Student: The target is a nucleoside-diphosphate kinase from unclassified Bacillota.

Target sequence: MASRTFIMLKPDAIEKSLENEILAFFKDYGIEVVRWKTVTVDEPLIMSHYQEIIDRLNLPDFPNRIRAYFVGKTVRIFEMESKENNVVAKVRELIGTTDPSKAGADTIRGKYSNDSMELAKQQERLVHNLIHASDSDENAYKEIELWFK

Starting binder: DDEVEEIAREYARRFAEAESKEEVERIIRRLVRRAQREDADGEDSDSARRMYRFLYSVVELFLDDFGEMKESVRDYARQ

Modelled complex:
Amino acid sequence: MASRTFIMLKPDAIEKSLENEILAFFKDYGIEVVRWKTVTVDEPLIMSHYQEIIDRLNLPDFPNRIRAYFVGKTVRIFEMESKENNVVAKVRELIGTTDPSKAGADTIRGKYSNDSMELAKQQERLVHNLIHASDSDENAYKEIELWFK
Amino acid sequence: DDEVEEIAREYARRFAEAESKEEVERIIRRLVRRAQREDADGEDSDSARRMYRFLYSVVELFLDDFGEMKESVRDYARQ
């Protein structure tokens, strides 16, 4: 039975025109597109994606960092599938670590991002790490519902 | 600035010991309140800023990869 996950190419991936390279990377592992959509991100949408944490944590400046990275920018969202039953975990392995400077050279973030969490900290912004992928089957379902509405 | 670093190590140990995402969120809120107290005193906004820098790194990892966050704070706490 096919398994499904959600990915989003973040604004930095779109600005670098990495769409075809990243999709080809997944296709080499048998992970294919079910559907996709190009989205111009508005604040209600991205804050819905982050809302549970933002509401509970009261972090100054963190919402501004989210706005700066996403609002008014273009992303591309995908529902992805594999015939294997572990696609959520496999996609997360393939994208690499959160900090691209520590990600393996055979991962998407290690291969294509030049950013680091140290530089992002210095510049007081979110790290530019190209891609979001759901961290569980439950979140994959929720994120697909949110973004493809 | 050894005081802020000691606080960060203390909280890294707390994050490393947390057994659930809900417990991590409570620890985050505690550290936010601590940083807010430093900022509100007006004397040491640099200490508050440095606490937030540690905290934002933890939060960004927590949001992206809980397991990676746990490894990172454990390694930091052992230093």

All structures and binding outcomes here are computed predictions, not measurements.

Is the variant with Q36->F and S57->G predicted to be the better binder?

Tutor: Yes, predicted better. In helix 2, Q36 grazed target N58, while F36 makes no lasting contact. In helix 3, glycine stays near target M117 but loses serine's slight touch on K121. These contacts hardly explain the gain, though binder E25 now also leans against target R56. Both edits carry forward.

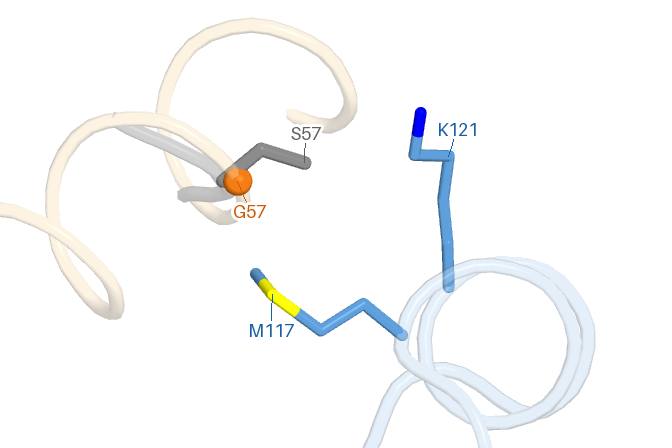
S57->G beside target M117 and K121, with the old side chain gray, the new one orange and target residues blue. Each close-up shows one of several predicted models, with close polar atoms joined by dashes; the discussion ignores those that don't recur across predictions.

Student: Do G57->Q and E60->I improve the fit to the target?

Tutor: No, predicted binding worsens sharply. Glutamine reaches target M117 and K121, but isoleucine, though it meets M117 and L126, cannot make E60's hydrogen bond to the target's V127 backbone. That loss may outweigh the added packing.

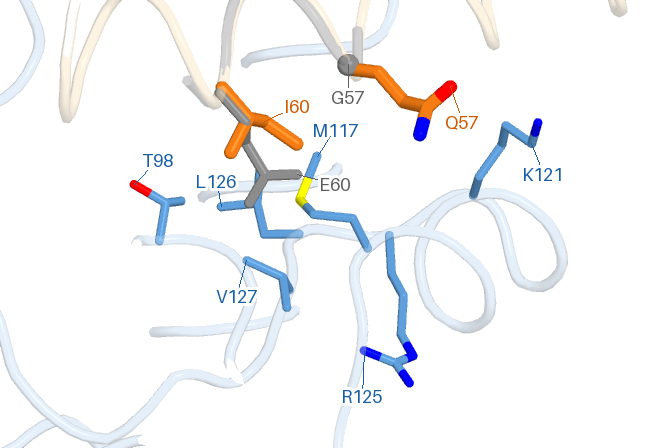
E60->I and G57->Q with target M117, K121, L126 and V127.

Student: With F62->L and D64->Y, does the binder become less sticky?

Tutor: Yes, far less in the prediction, with no reliable placement on the target. Binder F62 only brushed target I53, but D64 hydrogen-bonded to target T98 and formed a salt bridge with R109. Tyrosine lacks that charge, making it the likelier culprit.

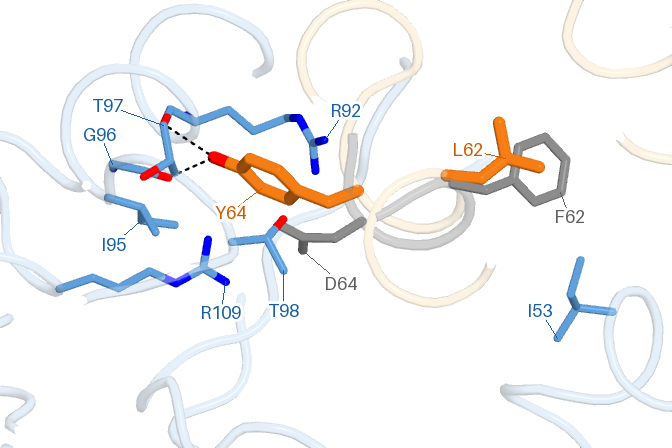
D64->Y and F62->L with target I53, R92, T98 and R109.

Student: If R53->S and Y56->H went in, would the complex be more or less stable?

Tutor: More stable, as modelled, so both stay. Histidine keeps tyrosine's place against target L59, D61, F62 and R65, while its hydrogen bond moves from the target's F62 backbone to that of P60. Serine removes a loosely engaged positive charge near target K121, possibly easing repulsion. Either edit could be responsible.

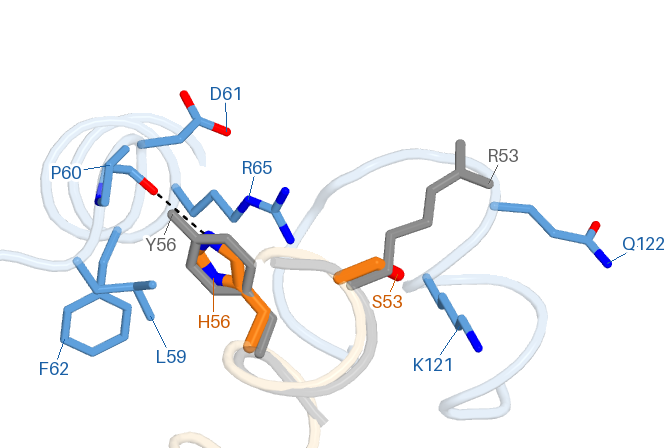
Y56->H and R53->S with target L59, P60, F62, R65 and K121.

Student: Do E25->N and E68->D make this a weaker binder?

Tutor: Yes, much weaker by prediction. Neutral asparagine gives up E25's salt bridge to target R56 and its close contact with L57. In helix 4, the shorter aspartate keeps a hydrogen bond to the target's T98 backbone but loses the one to its side chain. Both losses could matter.

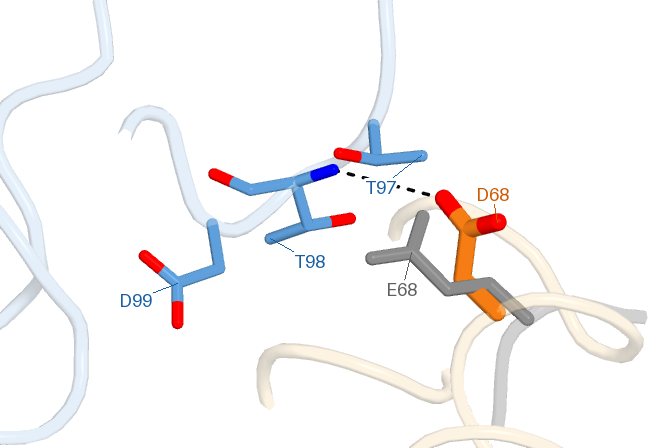
E68->D with target T97, T98 and D99.

Student: Would F36->H and L55->M leave binding unaffected?

Tutor: No, predicted binding drops steeply. Histidine keeps the contact F36 has by now made with target P60, and adds a hydrogen bond to the N58 backbone. But methionine only skims target L59, where leucine sat snugly, and binder E25 and I28 lose touch with target L57. The hydrophobic fit seems to loosen.

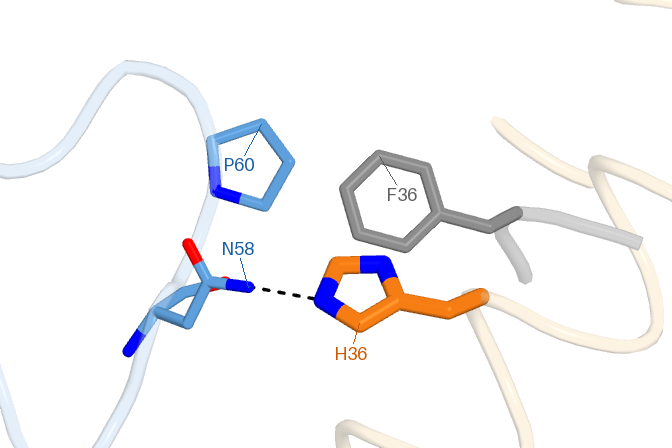
F36->H with target N58 and P60.

Student: Is the variant with K21->Q, V32->A, F36->Y and D64->F predicted to be better?

Tutor: No, predicted far worse. Salt bridges to target D135 and R109 vanish with K21 and D64, alanine scarcely reaches target L59, and tyrosine leaves target P60. F64 lies against target R92, I95, T97, T98 and R109, yet that broad contact does not rescue the combination.

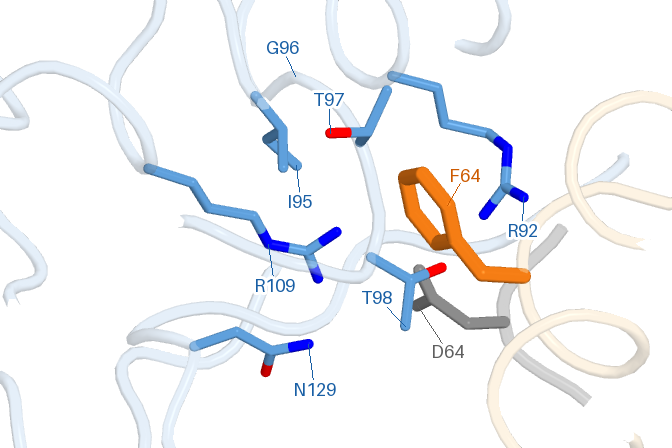
D64->F with target R92, I95, T97, T98 and R109.

Student: Do S45->Q and L61->T improve complementarity?

Tutor: No, computed binding is much worse, and the binder finds no convincing position. S45 had no regular partner, whereas L61 nestled against target T98 and M117. Threonine is probably too short and polar to replace it.

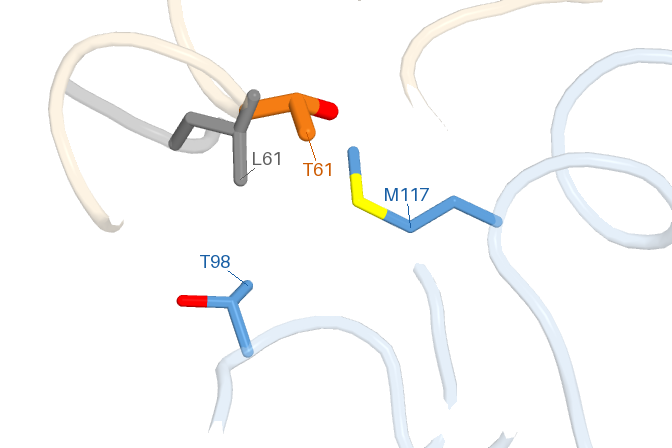
L61->T laid onto the earlier design's pose, with target T98 and M117.

Student: With E25->W and H56->Y, is the binder less sticky?

Tutor: Yes, predicted to be much less so. Tryptophan covers target I53, R56 and L57 but forfeits the R56 salt bridge, which binder E22 picks up. Tyrosine keeps histidine's neighbors, bonding to the target backbone at D61 instead of P60. Earlier leading designs carried tyrosine, so tryptophan is more suspect.

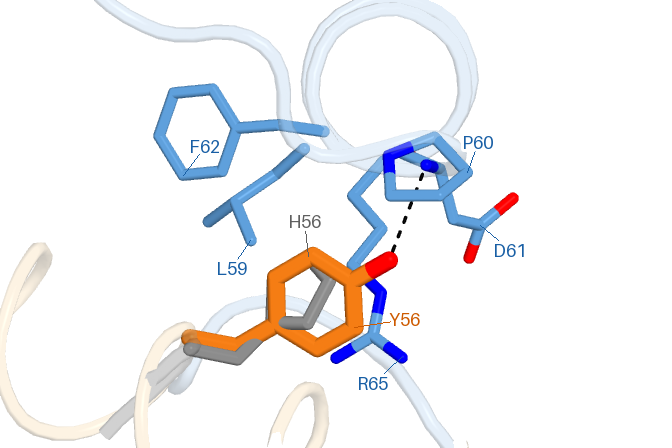
H56->Y with target L59, P60, D61, F62 and R65.

Student: Would F36->M and L61->K make the complex more or less stable?

Tutor: Far less stable in the model, with no trustworthy arrangement. Methionine replaces the ring beside target P60, and lysine puts a charge where leucine met target T98 and M117. Position 61 again appears to need a hydrophobic side chain.

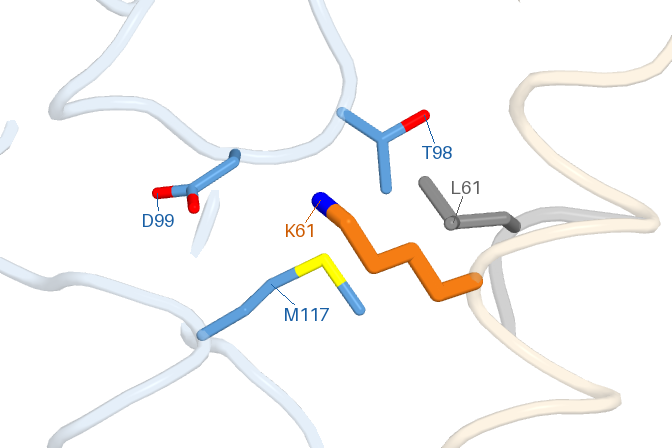
L61->K laid onto the earlier design's pose, with target T98, D99 and M117.

Student: Do I28->T, F62->H, L63->F and E68->Q weaken the binder?

Tutor: Yes, greatly, according to the prediction, and its placement becomes uncertain. I28 and binder F62, near target L57 and I53, turn polar. L63 grows bulkier against target I53 and F62, and E68 loses its charge beside target T98. No single cause can be separated out.

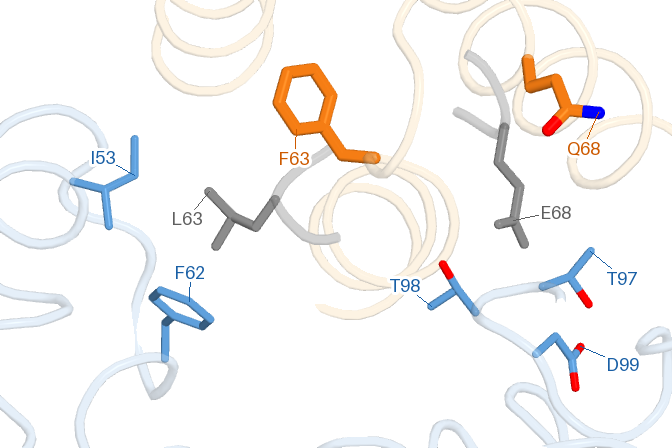
E68->Q and L63->F laid onto the earlier design's pose, with target I53, F62, T97 and T98.

Student: Is binding unaffected by E25->D, Y52->I, E60->Q and D65->M?

Tutor: No, it is expected to fall heavily, with no dependable binding geometry. The edits shorten the acid facing target R56, remove the ring against P60, and neutralize acids near the target's V127 backbone and R92. Any of these could contribute.

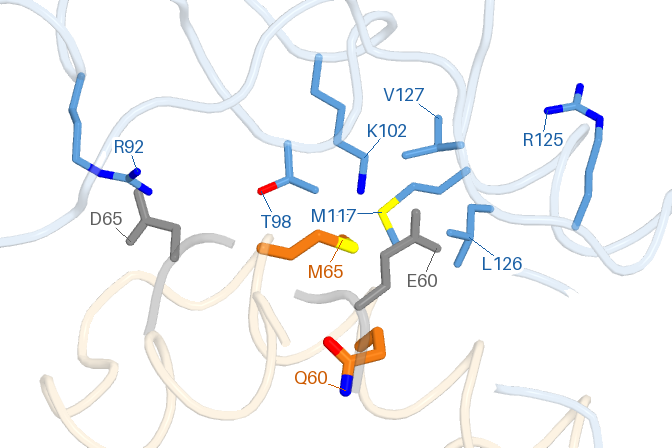
E60->Q and D65->M laid onto the earlier design's pose, with target R92, T98, L126 and V127.

Student: Is the variant with F15->L, F36->K, L63->A and E68->D predicted to bind better?

Tutor: Yes, predicted better, and it becomes the best design so far. Position 15, in helix 1, stays off the interface. Lysine keeps the contact with target P60 and hydrogen-bonds to the N58 backbone. Alanine still meets target I53 but leaves target F62, perhaps making room, since the binder's own F62 now settles against target I53 and L57.

D68 holds target T98 through both backbone and side chain. Credit cannot be divided, but aspartate is tolerated here, which casts suspicion on E25->N in the earlier pairing.

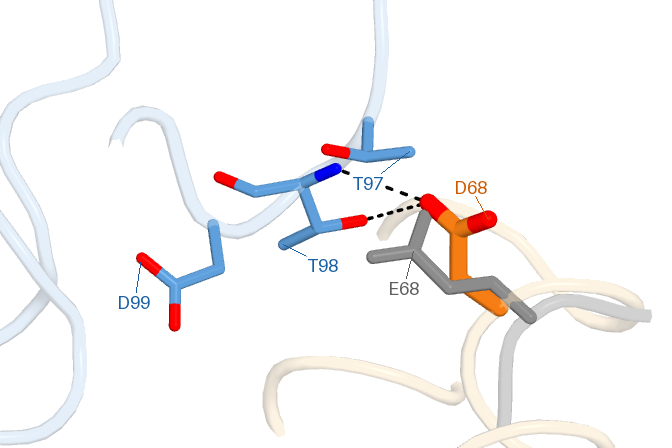
E68->D with target T97, T98 and D99.

Student: Do V59->K and E60->L improve the fit?

Tutor: No, modelled binding deteriorates badly, and no credible complex emerges. V59 sat among target L57, L59 and F62, a greasy patch ill suited to lysine's charge. Leucine also cannot supply E60's hydrogen bond to target V127.

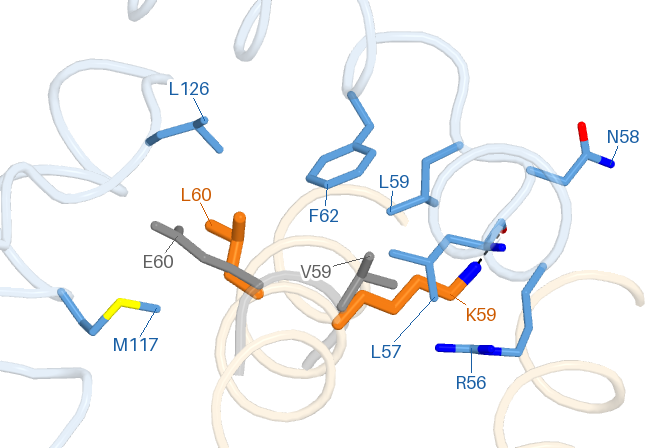
E60->L and V59->K with target L57, L59, F62, M117 and L126.

Student: With K21->L and Y52->N, does the binder lose stickiness?

Tutor: Yes, it is predicted to be less sticky. Leucine drops the salt bridge to target D135. Asparagine gives up tyrosine's contact with target P60 and only brushes L59 and R65, while binder H56 loses its hydrogen bond to P60. The ring may help seat this loop.

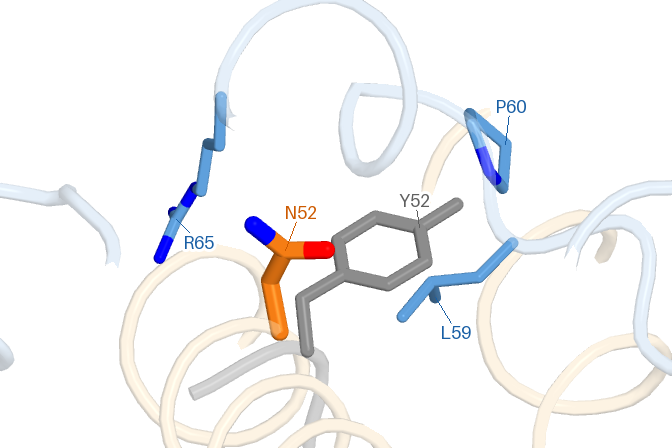
Y52->N with target L59, P60 and R65.

Student: With E25->D, E60->M, A63->I and D65->E, is the complex more or less stable?

Tutor: Much less stable, as computed. D25 and E65 preserve the salt bridges to target R56 and R92, and isoleucine gains target Y50. But methionine keeps only target L126, losing M117 and the V127 hydrogen bond. Binder F62 also leaves target L57, and D68 lets go of T98. Retaining those salt bridges appears insufficient.

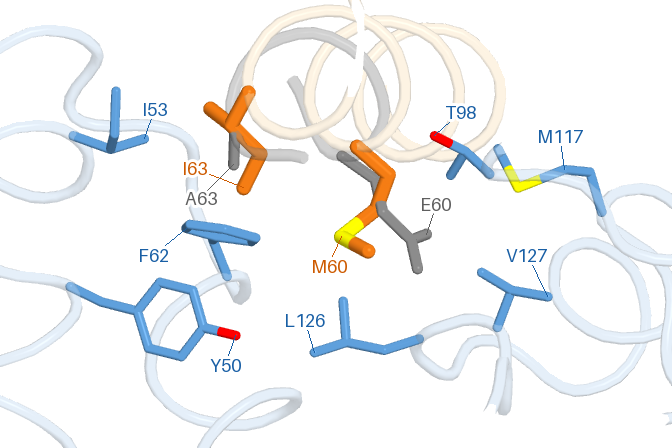
E60->M and A63->I with target Y50, I53, M117, L126 and V127.

Student: Do K21->N and G57->L make a weaker binder?

Tutor: Not weaker, just about equivalent in the prediction, so neither is kept. The salt bridge to target D135 goes, as does H56's hydrogen bond to target P60, while leucine rests against target M117. Either that bridge matters little or new packing compensates, which makes Y52->N the likelier problem earlier.

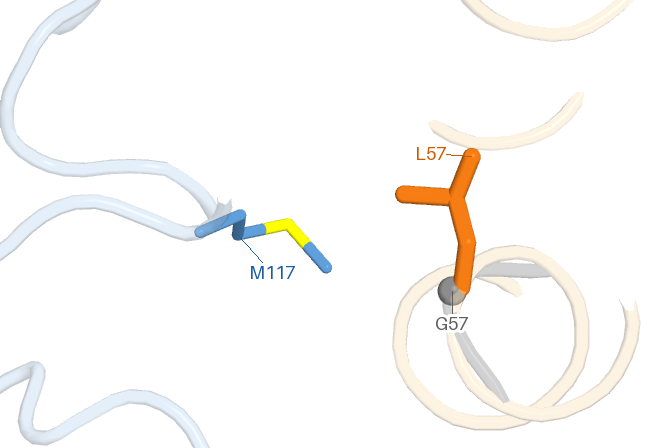
G57->L with target M117.

Student: Would I28->F and F62->K leave binding as it is?

Tutor: No, predicted binding plunges, and the binder has no well-defined position. Phenylalanine may crowd target L57 where I28 fitted, and lysine brings a charge to where the binder's ring lay against target I53 and L57.

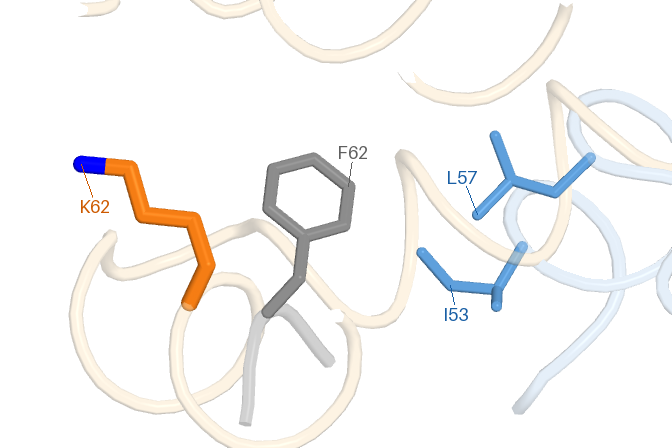
F62->K laid onto the earlier design's pose, with target I53 and L57.

Student: Is the variant with L55->M and D65->S predicted to be the better binder?

Tutor: No, predicted far worse. Methionine still contacts target L59, but serine, in the loop after helix 3, loses the salt bridge to target R92. The binder shifts, breaking K36 from target N58 and A63 from I53. The lost charge may be responsible, though L55->M also appeared in an earlier steep decline.

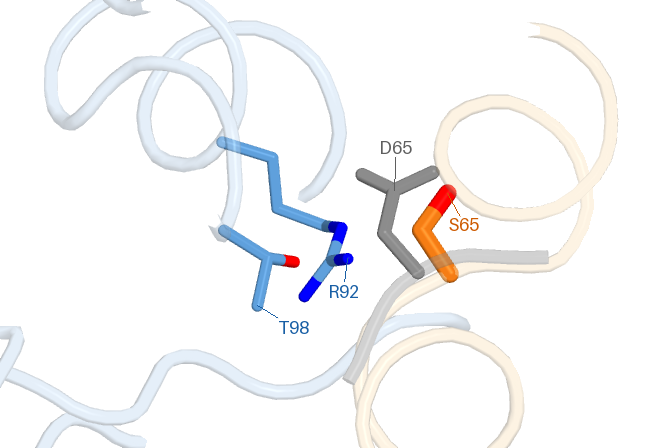
D65->S with target R92 and T98.

Student: Which design comes out best overall?

Tutor: The one carrying F15->L, Q36->K, R53->S, Y56->H, S57->G, L63->A and E68->D relative to the start. It is predicted to bind far better, with a confidently modelled interface.

Final binder: DDEVEEIAREYARRLAEAESKEEVERIIRRLVRRAKREDADGEDSDSARRMYSFLHGVVELFADDFGDMKESVRDYARQ

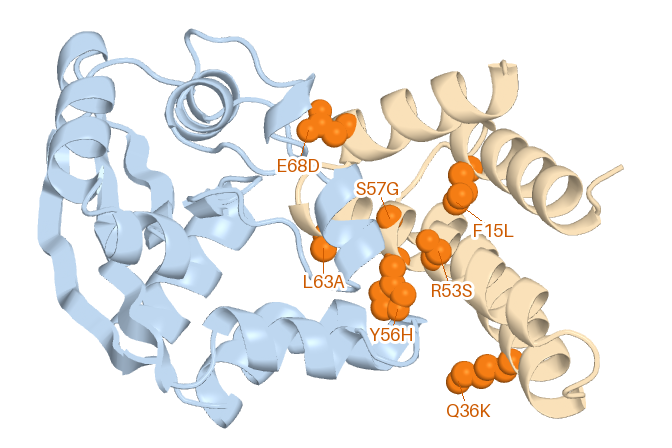
The whole final complex, with the target pale blue, the binder pale orange and side chains that differ from the start as orange spheres.

Student: What does this target want from a binder?

Tutor: Edits always came in groups, so each position's role is an inference. The predictions favor a close hydrophobic fit around target I53, L57, L59 and F62, supplied by binder I28, V32, L55, V59 and F62, with a small residue such as alanine at 63. Binder L61 covers target T98 and M117. Along the target's N58 to P60 loop, they favor an aromatic at binder 52, and hydrogen bonds to the backbone from H56 and K36.

They also favor well-placed acids on the binder: E25 for target R56, D64 for R109 and T98, D65 for R92, E60 for the V127 backbone, and aspartate or glutamate at 68 for T98. Binder positions 21 and 57 look more forgiving.

The predictions argue against putting charged or polar side chains at binder 59, 61 or 62, and against trading those acids for hydrophobic bulk, even when the larger residue touches more of the target.